# Designing a minibinder against an Asp23/Gls24 family protein

The target was the Asp23/Gls24 family envelope stress response protein from Novibacillus thermophilus.

Target sequence: MKTMEHQDWTPFDQTALGTVEIAPEVIEFIAGTAALDVEGVHALSGGFVGDIQEKLGRKNVRKGIRVRIGDQEVEVALSVIMVYGSSIPRVANELQHKVKQSIETMTSLTVKRVNVYVTGVAWDK

Starting binder: SNIPIIVYLPLVVIRKEGDKYVLRAYEIEYEVNDDLSMTKKGINLKLEVKGLSEEEAEDLVKFLKEKGMEDRIIRIDN

In silico complex, binder last:
Amino acid sequence: MKTMEHQDWTPFDQTALGTVEIAPEVIEFIAGTAALDVEGVHALSGGFVGDIQEKLGRKNVRKGIRVRIGDQEVEVALSVIMVYGSSIPRVANELQHKVKQSIETMTSLTVKRVNVYVTGVAWDK
Amino acid sequence: SNIPIIVYLPLVVIRKEGDKYVLRAYEIEYEVNDDLSMTKKGINLKLEVKGLSEEEAEDLVKFLKEKGMEDRIIRIDN
């Protein structure tokens, strides 16, 4: 009995079916790190509708990043608070490029969609 | 090929209907063009809250303005 006490096992990417399964939280972290590096993004938020519902005393699951992982593909939705005066189309274009590149560099997934939801505007201070 | 760049912007309409107010929150879908202009692709109602008092409606307007979205709020008092 020589292996049970230390570590185990198959890496995450060595499934019985020979496919790689990536936890959504990993994609969320990659996307969030890339998105916050884009000039004109102040923060990620829990969504505009969700903020209204929370103000009204309703429960809300607040996620600034939502992912949908399919067969070798991923769709990403980003809810962002913009820096005042930033160009929405420029920021959205840069968000798509940076998030797509980061995910595709670090994973085997193809990014099929990066949708941007503007949820607020803030001074960058 | 290139994937489309889709942006959603909020629009909130707060309307007096009878003695109470109704808040309707919409998401307006835009596609960003290659020249960075945006084309409106659709509008979807995402939330409707009925039966608001005038005080509750004013508080929601203040809350939304504090989010920097005052250009995205329409108030209709009749």

All structures here were computed, and each outcome came from comparing predicted interfaces rather than from measurement.

## Leu47Met + Leu60Asp

Predicted affinity fell after Leu47Met + Leu60Asp. Met47, on the binder's third strand, kept leucine's contacts with target Val49, Ile52 and Gln53. On the binder's helix, Asp60 traded packing against target Lys55 and Leu56 for a salt bridge to Lys55, which may have been poor compensation for the lost hydrophobic surface. The starting design remained the incumbent.

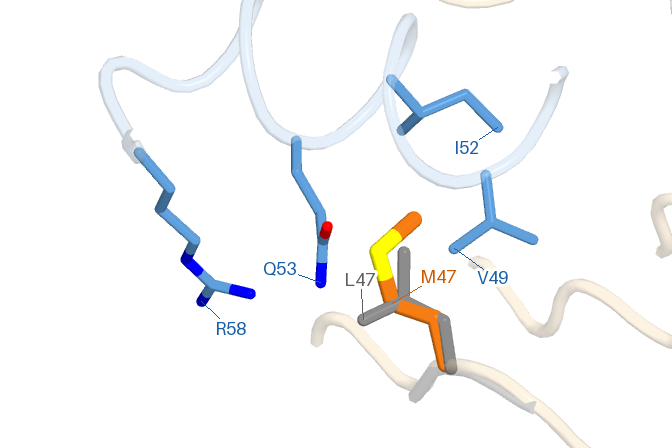
Leu47Met beside target Val49, Ile52 and Gln53, with the old side chain gray, the new one orange and target residues blue. These views use one predicted model apiece and draw its polar contacts as dashes; the text follows the consensus of the predictions, so the two can differ.

## Ile3Asp + Met38Leu

With Ile3Asp + Met38Leu, the modelled complex was less stable. Ile3, in the binder's N-terminal loop, had lain against target Gln96, Lys112 and Arg113, with a backbone hydrogen bond to Gln96. Aspartate gave all that up for a salt bridge to target Lys100. On the third strand, the shorter Leu38 still touched target Pro89 but no longer reached Ile88.

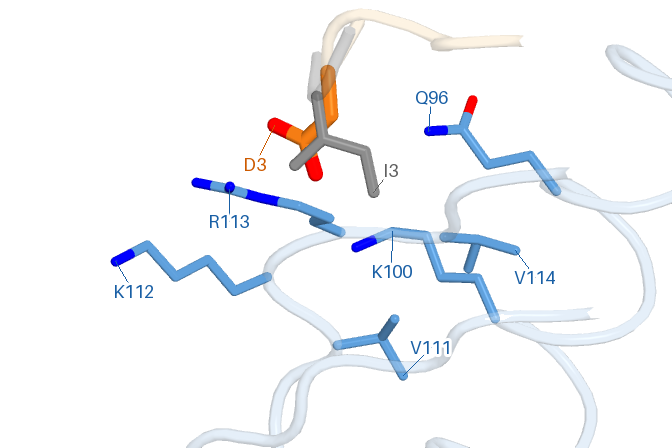
Ile3Asp with target Gln96, Lys100, Lys112 and Arg113.

## Ile6Lys + Leu47Thr

Ile6Lys + Leu47Thr reduced predicted binding. Lys6, on the first strand, preserved both the packing on target Asn115 and the backbone pairing with target Val116. The small Thr47 held on to target Val49 but lost Ile52 and Gln53, making it the likelier culprit, although neither swap was tested alone.

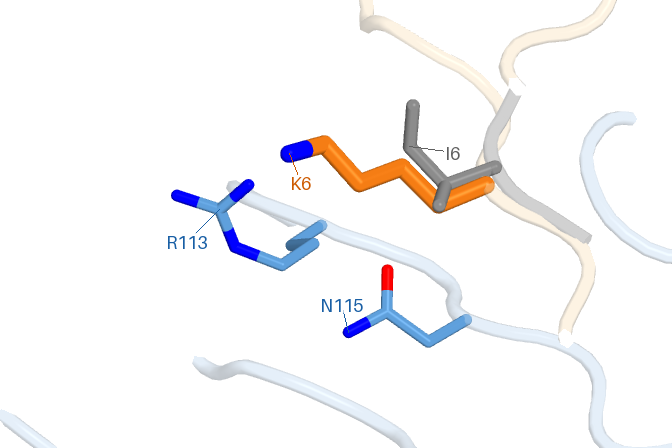
Ile6Lys near target Arg113 and Asn115.

## Tyr8Leu + Pro10Tyr

Expected affinity dropped sharply after Tyr8Leu + Pro10Tyr, and the binder could not be placed reliably. Tyr8 had rested on target Asn115 and Tyr117 while its backbone paired with Val116 and Val118. Pro10 had sat against target Phe48. Removing one ring and adding a bulky one two residues along may have disrupted this strand pairing.

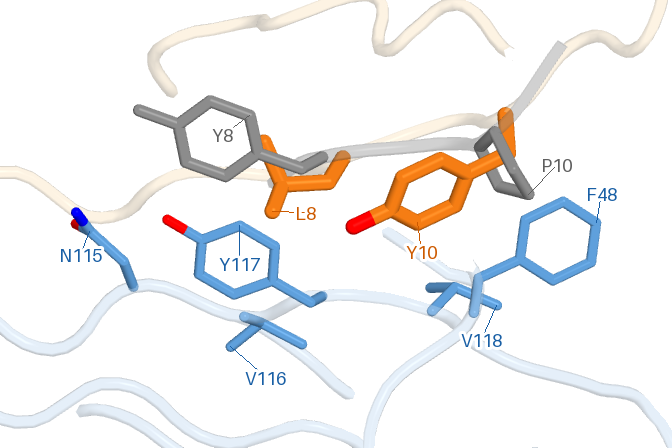
Tyr8Leu + Pro10Tyr laid onto the earlier design's pose, with target Phe48, Asn115 and Tyr117.

## Pro4Gln + Ile5Leu + Phe63Tyr

The complex carrying Pro4Gln + Ile5Leu + Phe63Tyr was predicted to be about as stable as before. Gln4 kept the loop's backbone hydrogen bond to target Gln96 and added a hydrogen bond to Arg113. Leu5 covered target Ala92, Asn93 and Gln96 as isoleucine had, and Tyr63 on the helix still lay against target Asp51 and Lys55. The extra hydrogen bond brought no net gain, so the incumbent stayed.

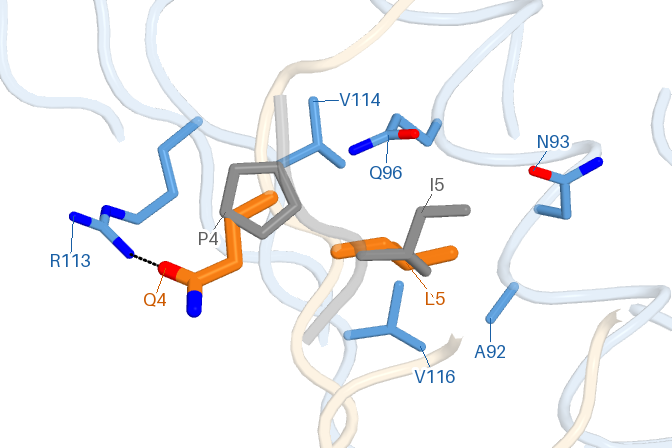
Ile5Leu and Pro4Gln with target Ala92, Asn93, Gln96 and Arg113.

## Asp59Asn + Lys67Gln

Asp59Asn + Lys67Gln weakened binding in the model. Both swaps neutralized charges on the binder's helix. Asn59 lost the salt bridge to target Lys55. Gln67 lost the one to target Asp51, along with packing on Asp51 and Phe48, retaining only its backbone hydrogen bond to Val121. Charge complementarity probably helped here, though the two bridges could not be weighed separately.

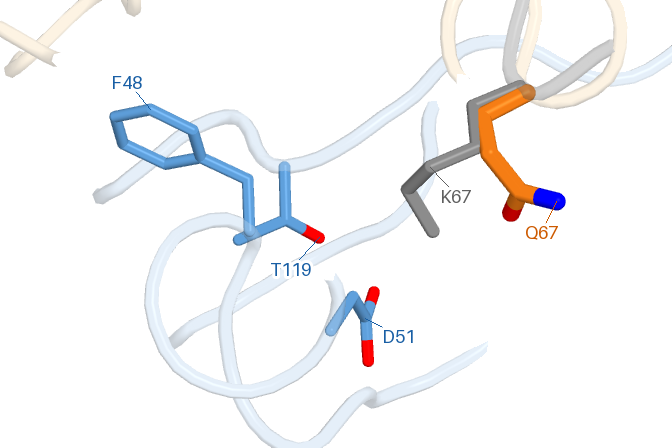
Lys67Gln near target Phe48 and Asp51.

## Tyr8Asn + Lys46Phe

Computed affinity was lower after Tyr8Asn + Lys46Phe. Asn8 maintained the strand pairing and touched target Tyr117, but no longer covered Asn115. On the third strand, Phe46 added target Phe48 to the existing Val49 contact, while its binder neighbor Leu47 lost target Val49 and Gln53. The new ring may simply have displaced useful packing.

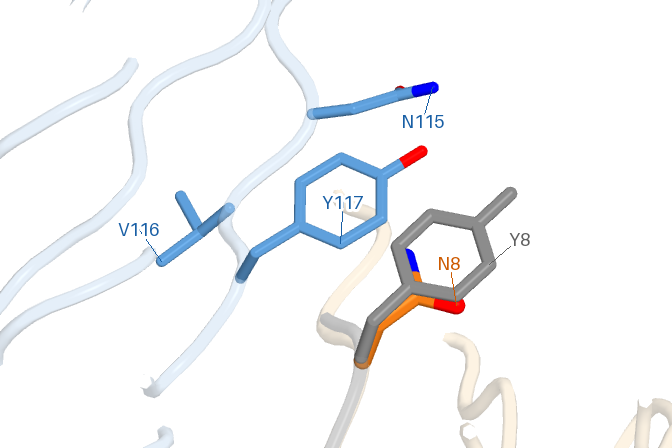
Tyr8Asn with target Asn115, Val116 and Tyr117.

## Leu60Val + Leu64His + Lys67Ile

Leu60Val + Leu64His + Lys67Ile gave a less stable predicted complex. All three thinned the helix's contacts: Val60 kept target Leu56 but lost Lys55, and His64 kept target Ile52 but lost Phe48. Ile67 gave up target Phe48 and the Asp51 salt bridge. Binder Met69 also came off target Phe48, leaving that hydrophobic ring with fewer partners.

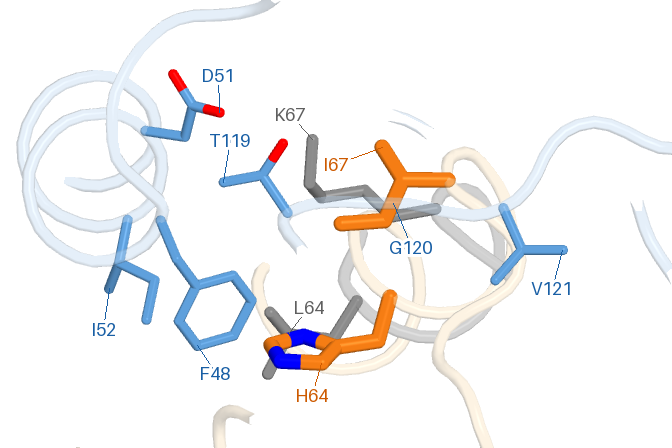
Lys67Ile and Leu64His around target Phe48, Asp51 and Ile52.

## Glu27Leu + Leu47Lys

Glu27Leu + Leu47Lys left predicted binding essentially unaltered and was not kept. Leu27, on the second strand, lay against target Tyr117 as glutamate had. Lys47 lost target Ile52 but retained Val49 and Gln53, presumably through its long aliphatic stem. Set beside threonine, this suggested that reach mattered more at binder position 47 than strict hydrophobicity.

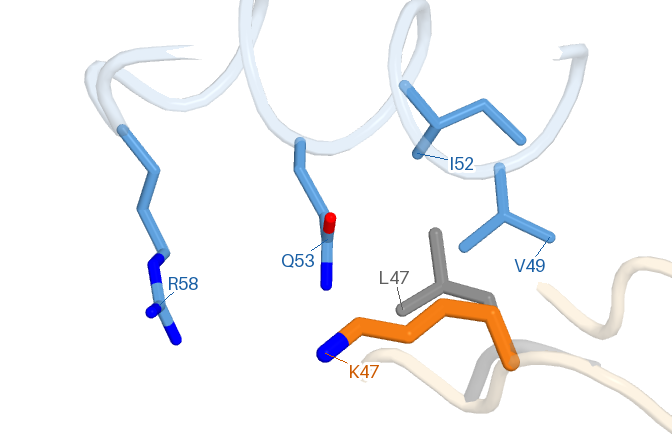
Leu47Lys with target Val49, Ile52 and Gln53.

## Tyr8Phe + Phe63His

Predicted affinity improved after Tyr8Phe + Phe63His, and this mutant became the incumbent. Phe8 reproduced tyrosine's contacts with target Asn115 and Tyr117 and its backbone pairing, so the hydroxyl appeared dispensable. His63 still packed against target Asp51 and Lys55 and added a hydrogen bond to Asp51. A polar ring plausibly suited that charged patch, but the credit belonged to the pair.

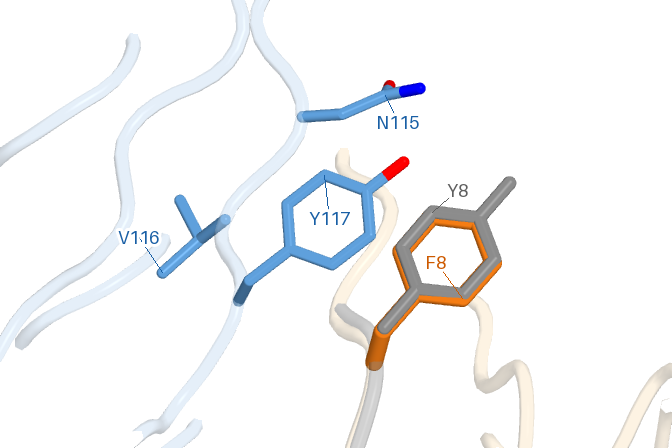
Tyr8Phe against target Asn115, Val116 and Tyr117.

## Ile5Phe + Leu23Ile

Once the incumbent acquired Ile5Phe + Leu23Ile, the modelled complex became much less stable. Phe5 left target Ala92 and Asn93, lying on Gln96 and His97 instead, and binder Ile3 and Pro4 both lost their backbone hydrogen bonds to target Gln96. The ring was probably too large for its place on the target helix. On the second strand, Ile23 lost leucine's contact with target Ile52.

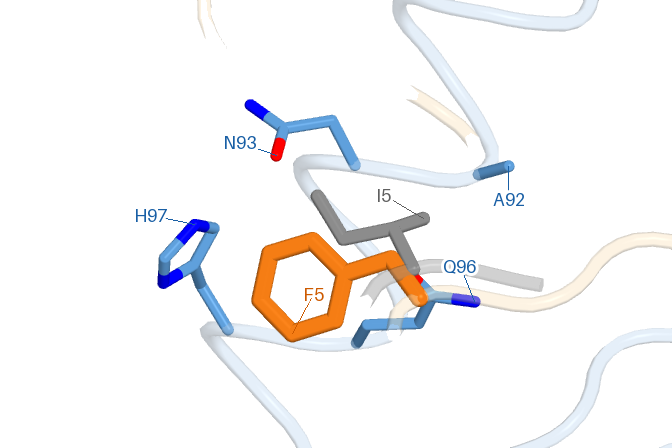
Ile5Phe with target Ala92, Asn93, Gln96 and His97.

## Ile5Val + Phe8Met

In this binder, Ile5Val + Phe8Met lowered computed binding. Val5 touched the same target residues, Ala92, Asn93 and Gln96, with one carbon fewer. Met8 kept the backbone pairing and target Tyr117 but, like asparagine earlier, missed Asn115. A six-membered ring seemed better able to span both.

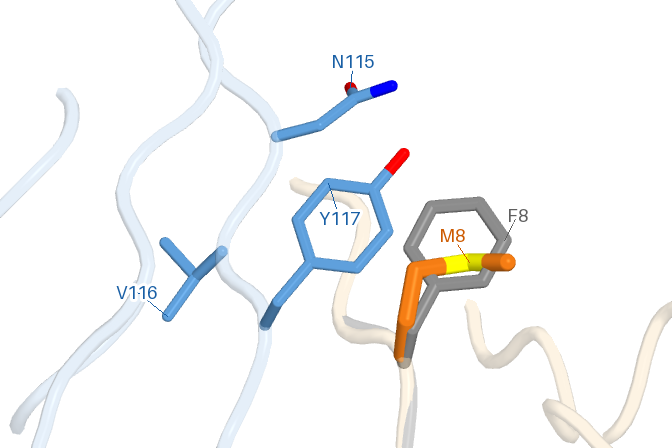
Phe8Met beside target Asn115, Val116 and Tyr117.

## Val7Ile + Leu47Tyr + His63Arg

Expected affinity rose after Val7Ile + Leu47Tyr + His63Arg, making this the new incumbent. On the first strand, Ile7 added target Ala92 to valine's Ile88 contact. Tyr47 covered target Val49 and Gln53 but not Ile52, which binder Leu60 now touched. Binder Glu27 also gained a salt bridge to target Arg62.

Arg63, however, lost target Asp51 and placed a positive charge near Lys55. Its contacts did not explain the gain, and it may have been a passenger.

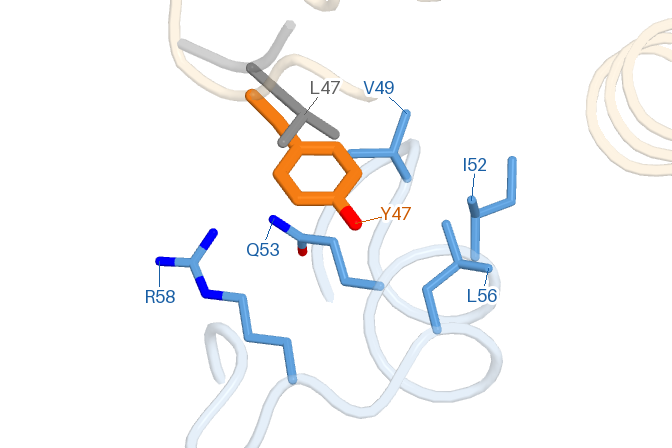
Leu47Tyr with target Val49, Ile52, Gln53 and Leu56.

## Ile3Pro + Ile7Val + Phe8Tyr

With Ile3Pro + Ile7Val + Phe8Tyr, predicted stability stayed about level, and the incumbent was retained. Pro3 packed only on target Lys112, losing Gln96 and Arg113, but restored a backbone hydrogen bond to Gln96. Val7 gave up target Ala92, and Tyr8 matched phenylalanine's contacts. Unless the effects cancelled, neither Ile7 nor Phe8 was essential to the earlier gains.

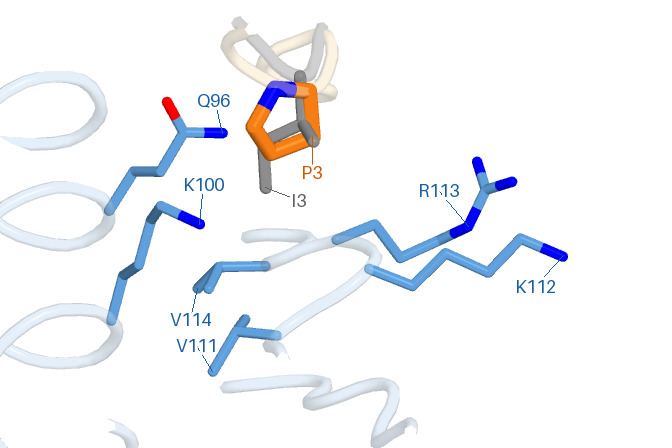
Ile3Pro near target Gln96, Lys112 and Arg113.

## Ile3Asn + Phe8Tyr + Met69Ile

Ile3Asn + Phe8Tyr + Met69Ile greatly reduced predicted binding and left no trustworthy binding mode. Tyr8 had just been tolerated, which pointed toward the other swaps. Ile3 had packed on target Gln96, Lys112 and Arg113. Met69, in the loop after the helix, had spanned target Phe48, Val118, Gly120 and Val121, something a shorter, branched isoleucine might not manage.

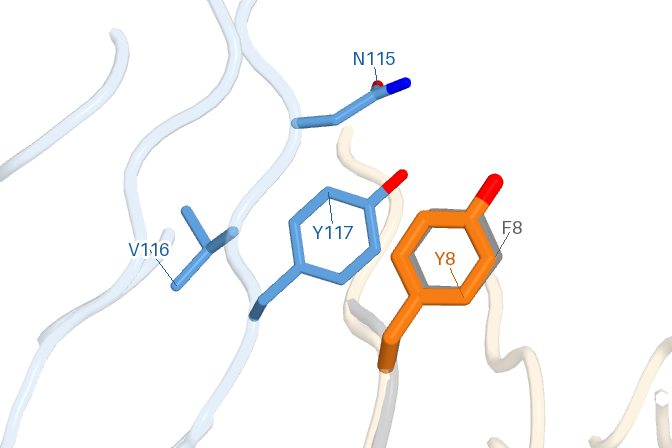
Phe8Tyr with target Asn115, Val116 and Tyr117.

## Pro4Phe + Pro10Glu + Gly68Asn

Modelled affinity fell steeply after Pro4Phe + Pro10Glu + Gly68Asn, with no dependable placement of the binder. Pro4 had hydrogen-bonded to target Gln96 through its backbone, and Gly68 had only grazed target Val121. Glu10 replaced proline's nonpolar contact with target Phe48 by a charge, a plausible cost, though losing a loop glycine could also have strained the backbone.

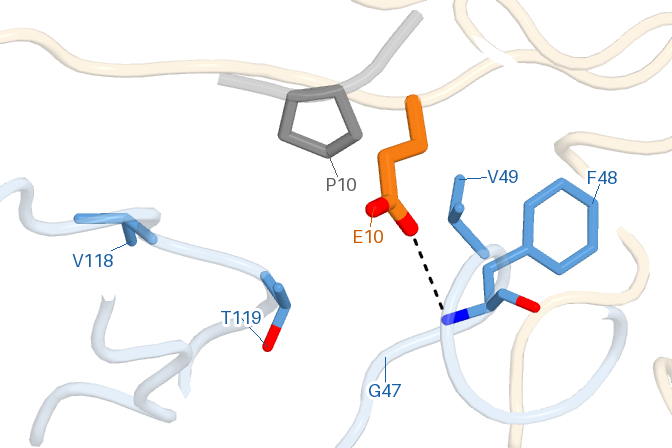
Pro10Glu near target Phe48, Val49 and Val118.

## Pro10Val + Leu60Ala + Met69Phe

The complex with Pro10Val + Leu60Ala + Met69Phe was predicted to be far less stable, and its geometry was uncertain. Pro10 and Met69 had both touched target Phe48, while Leu60 had covered target Ile52. All three replacements were nonpolar, so shape probably mattered as well as hydrophobicity around this patch.

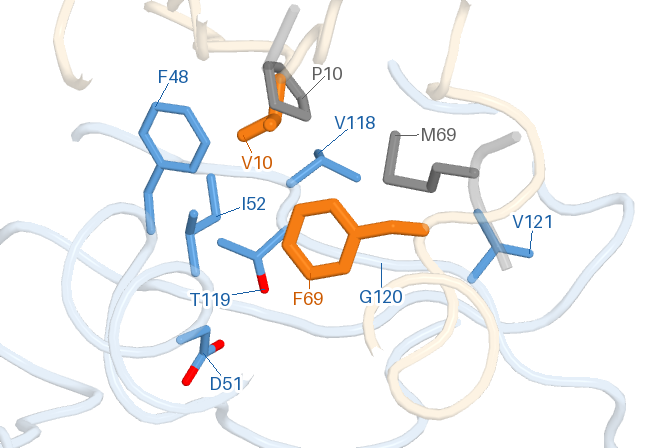
Met69Phe and Pro10Val around target Phe48, Val118, Gly120 and Val121.

## Phe8Trp + Glu27Asp + Arg63Leu

Phe8Trp + Glu27Asp + Arg63Leu cut computed binding heavily. Trp8 kept the backbone pairing and target Tyr117, but both it and binder Ile6 lost target Asn115. The shorter Asp27 still touched target Tyr117 but lost the Arg62 salt bridge. Leu63 packed on target Asp51 and Lys55 without the like-charge pairing, which did not rescue the mutant.

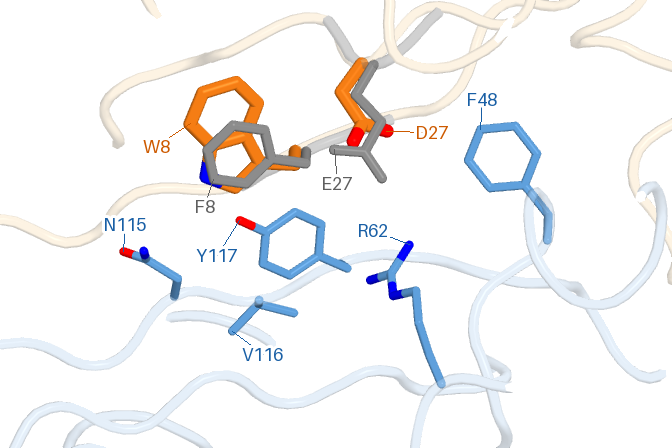
Phe8Trp and Glu27Asp with target Arg62, Asn115 and Tyr117.

## Ile5Trp + Ile7Arg + Met38Ser

Predicted affinity was far lower after Ile5Trp + Ile7Arg + Met38Ser, and no convincing docked arrangement emerged. These binder positions had covered the target helix, including Ile88, Pro89, Ala92, Asn93 and Gln96. Trp5 was bulkier even than phenylalanine, Arg7 brought charge to a nonpolar spot, and Ser38 was probably too small to reach target Pro89. Any of them could have contributed.

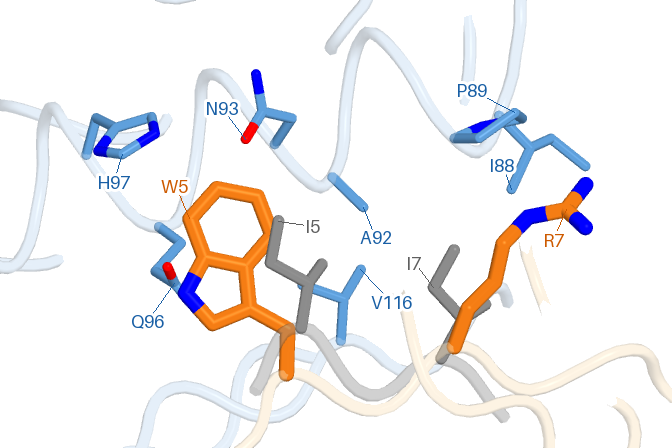
Ile5Trp + Ile7Arg laid onto the earlier design's pose, with target Ile88, Ala92, Asn93 and Gln96.

## The resulting design

The best design carried Val7Ile + Tyr8Phe + Leu47Tyr + Phe63Arg relative to the start. It was predicted to bind better, with a confidently modelled interface.

Final binder: SNIPIIIFLPLVVIRKEGDKYVLRAYEIEYEVNDDLSMTKKGINLKYEVKGLSEEEAEDLVKRLKEKGMEDRIIRIDN

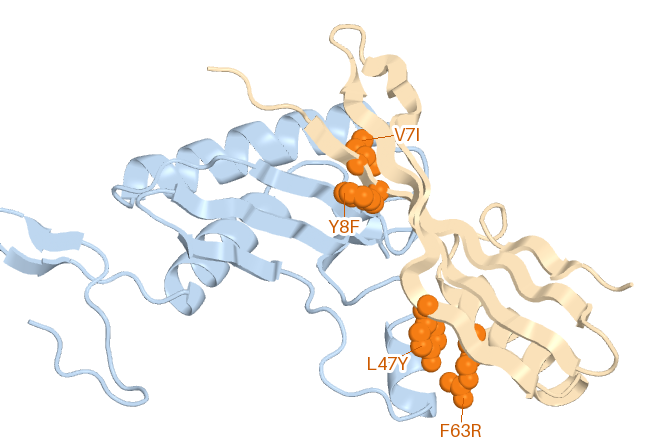
The final complex, with the target pale blue, the binder pale orange and side chains that differ from the start as orange spheres.

## What this target wants from a binder

The predictions favored a binder strand pairing with target Val116 and Val118, with phenylalanine or tyrosine at binder position 8 spanning target Asn115 and Tyr117. Against the target helix, they favored isoleucine or leucine at binder position 5 and valine or isoleucine at 7. Mutants with large aromatics at 5, or aspartate or asparagine at 3, fared poorly.

Around target Phe48 and Ile52, the models favored keeping binder Pro10, Leu60, Leu64 and Met69. Every mutant altering one of them did worse, though always alongside other swaps. Binder position 47 appeared to need enough length to reach target Val49 and Gln53, while 63 accepted varied chemistry.

The favored designs also kept binder Lys67 opposite target Asp51, and the best paired binder Glu27 with target Arg62. Trading established packing for a new salt bridge was best avoided, as both mutants that did so were predicted to bind more weakly.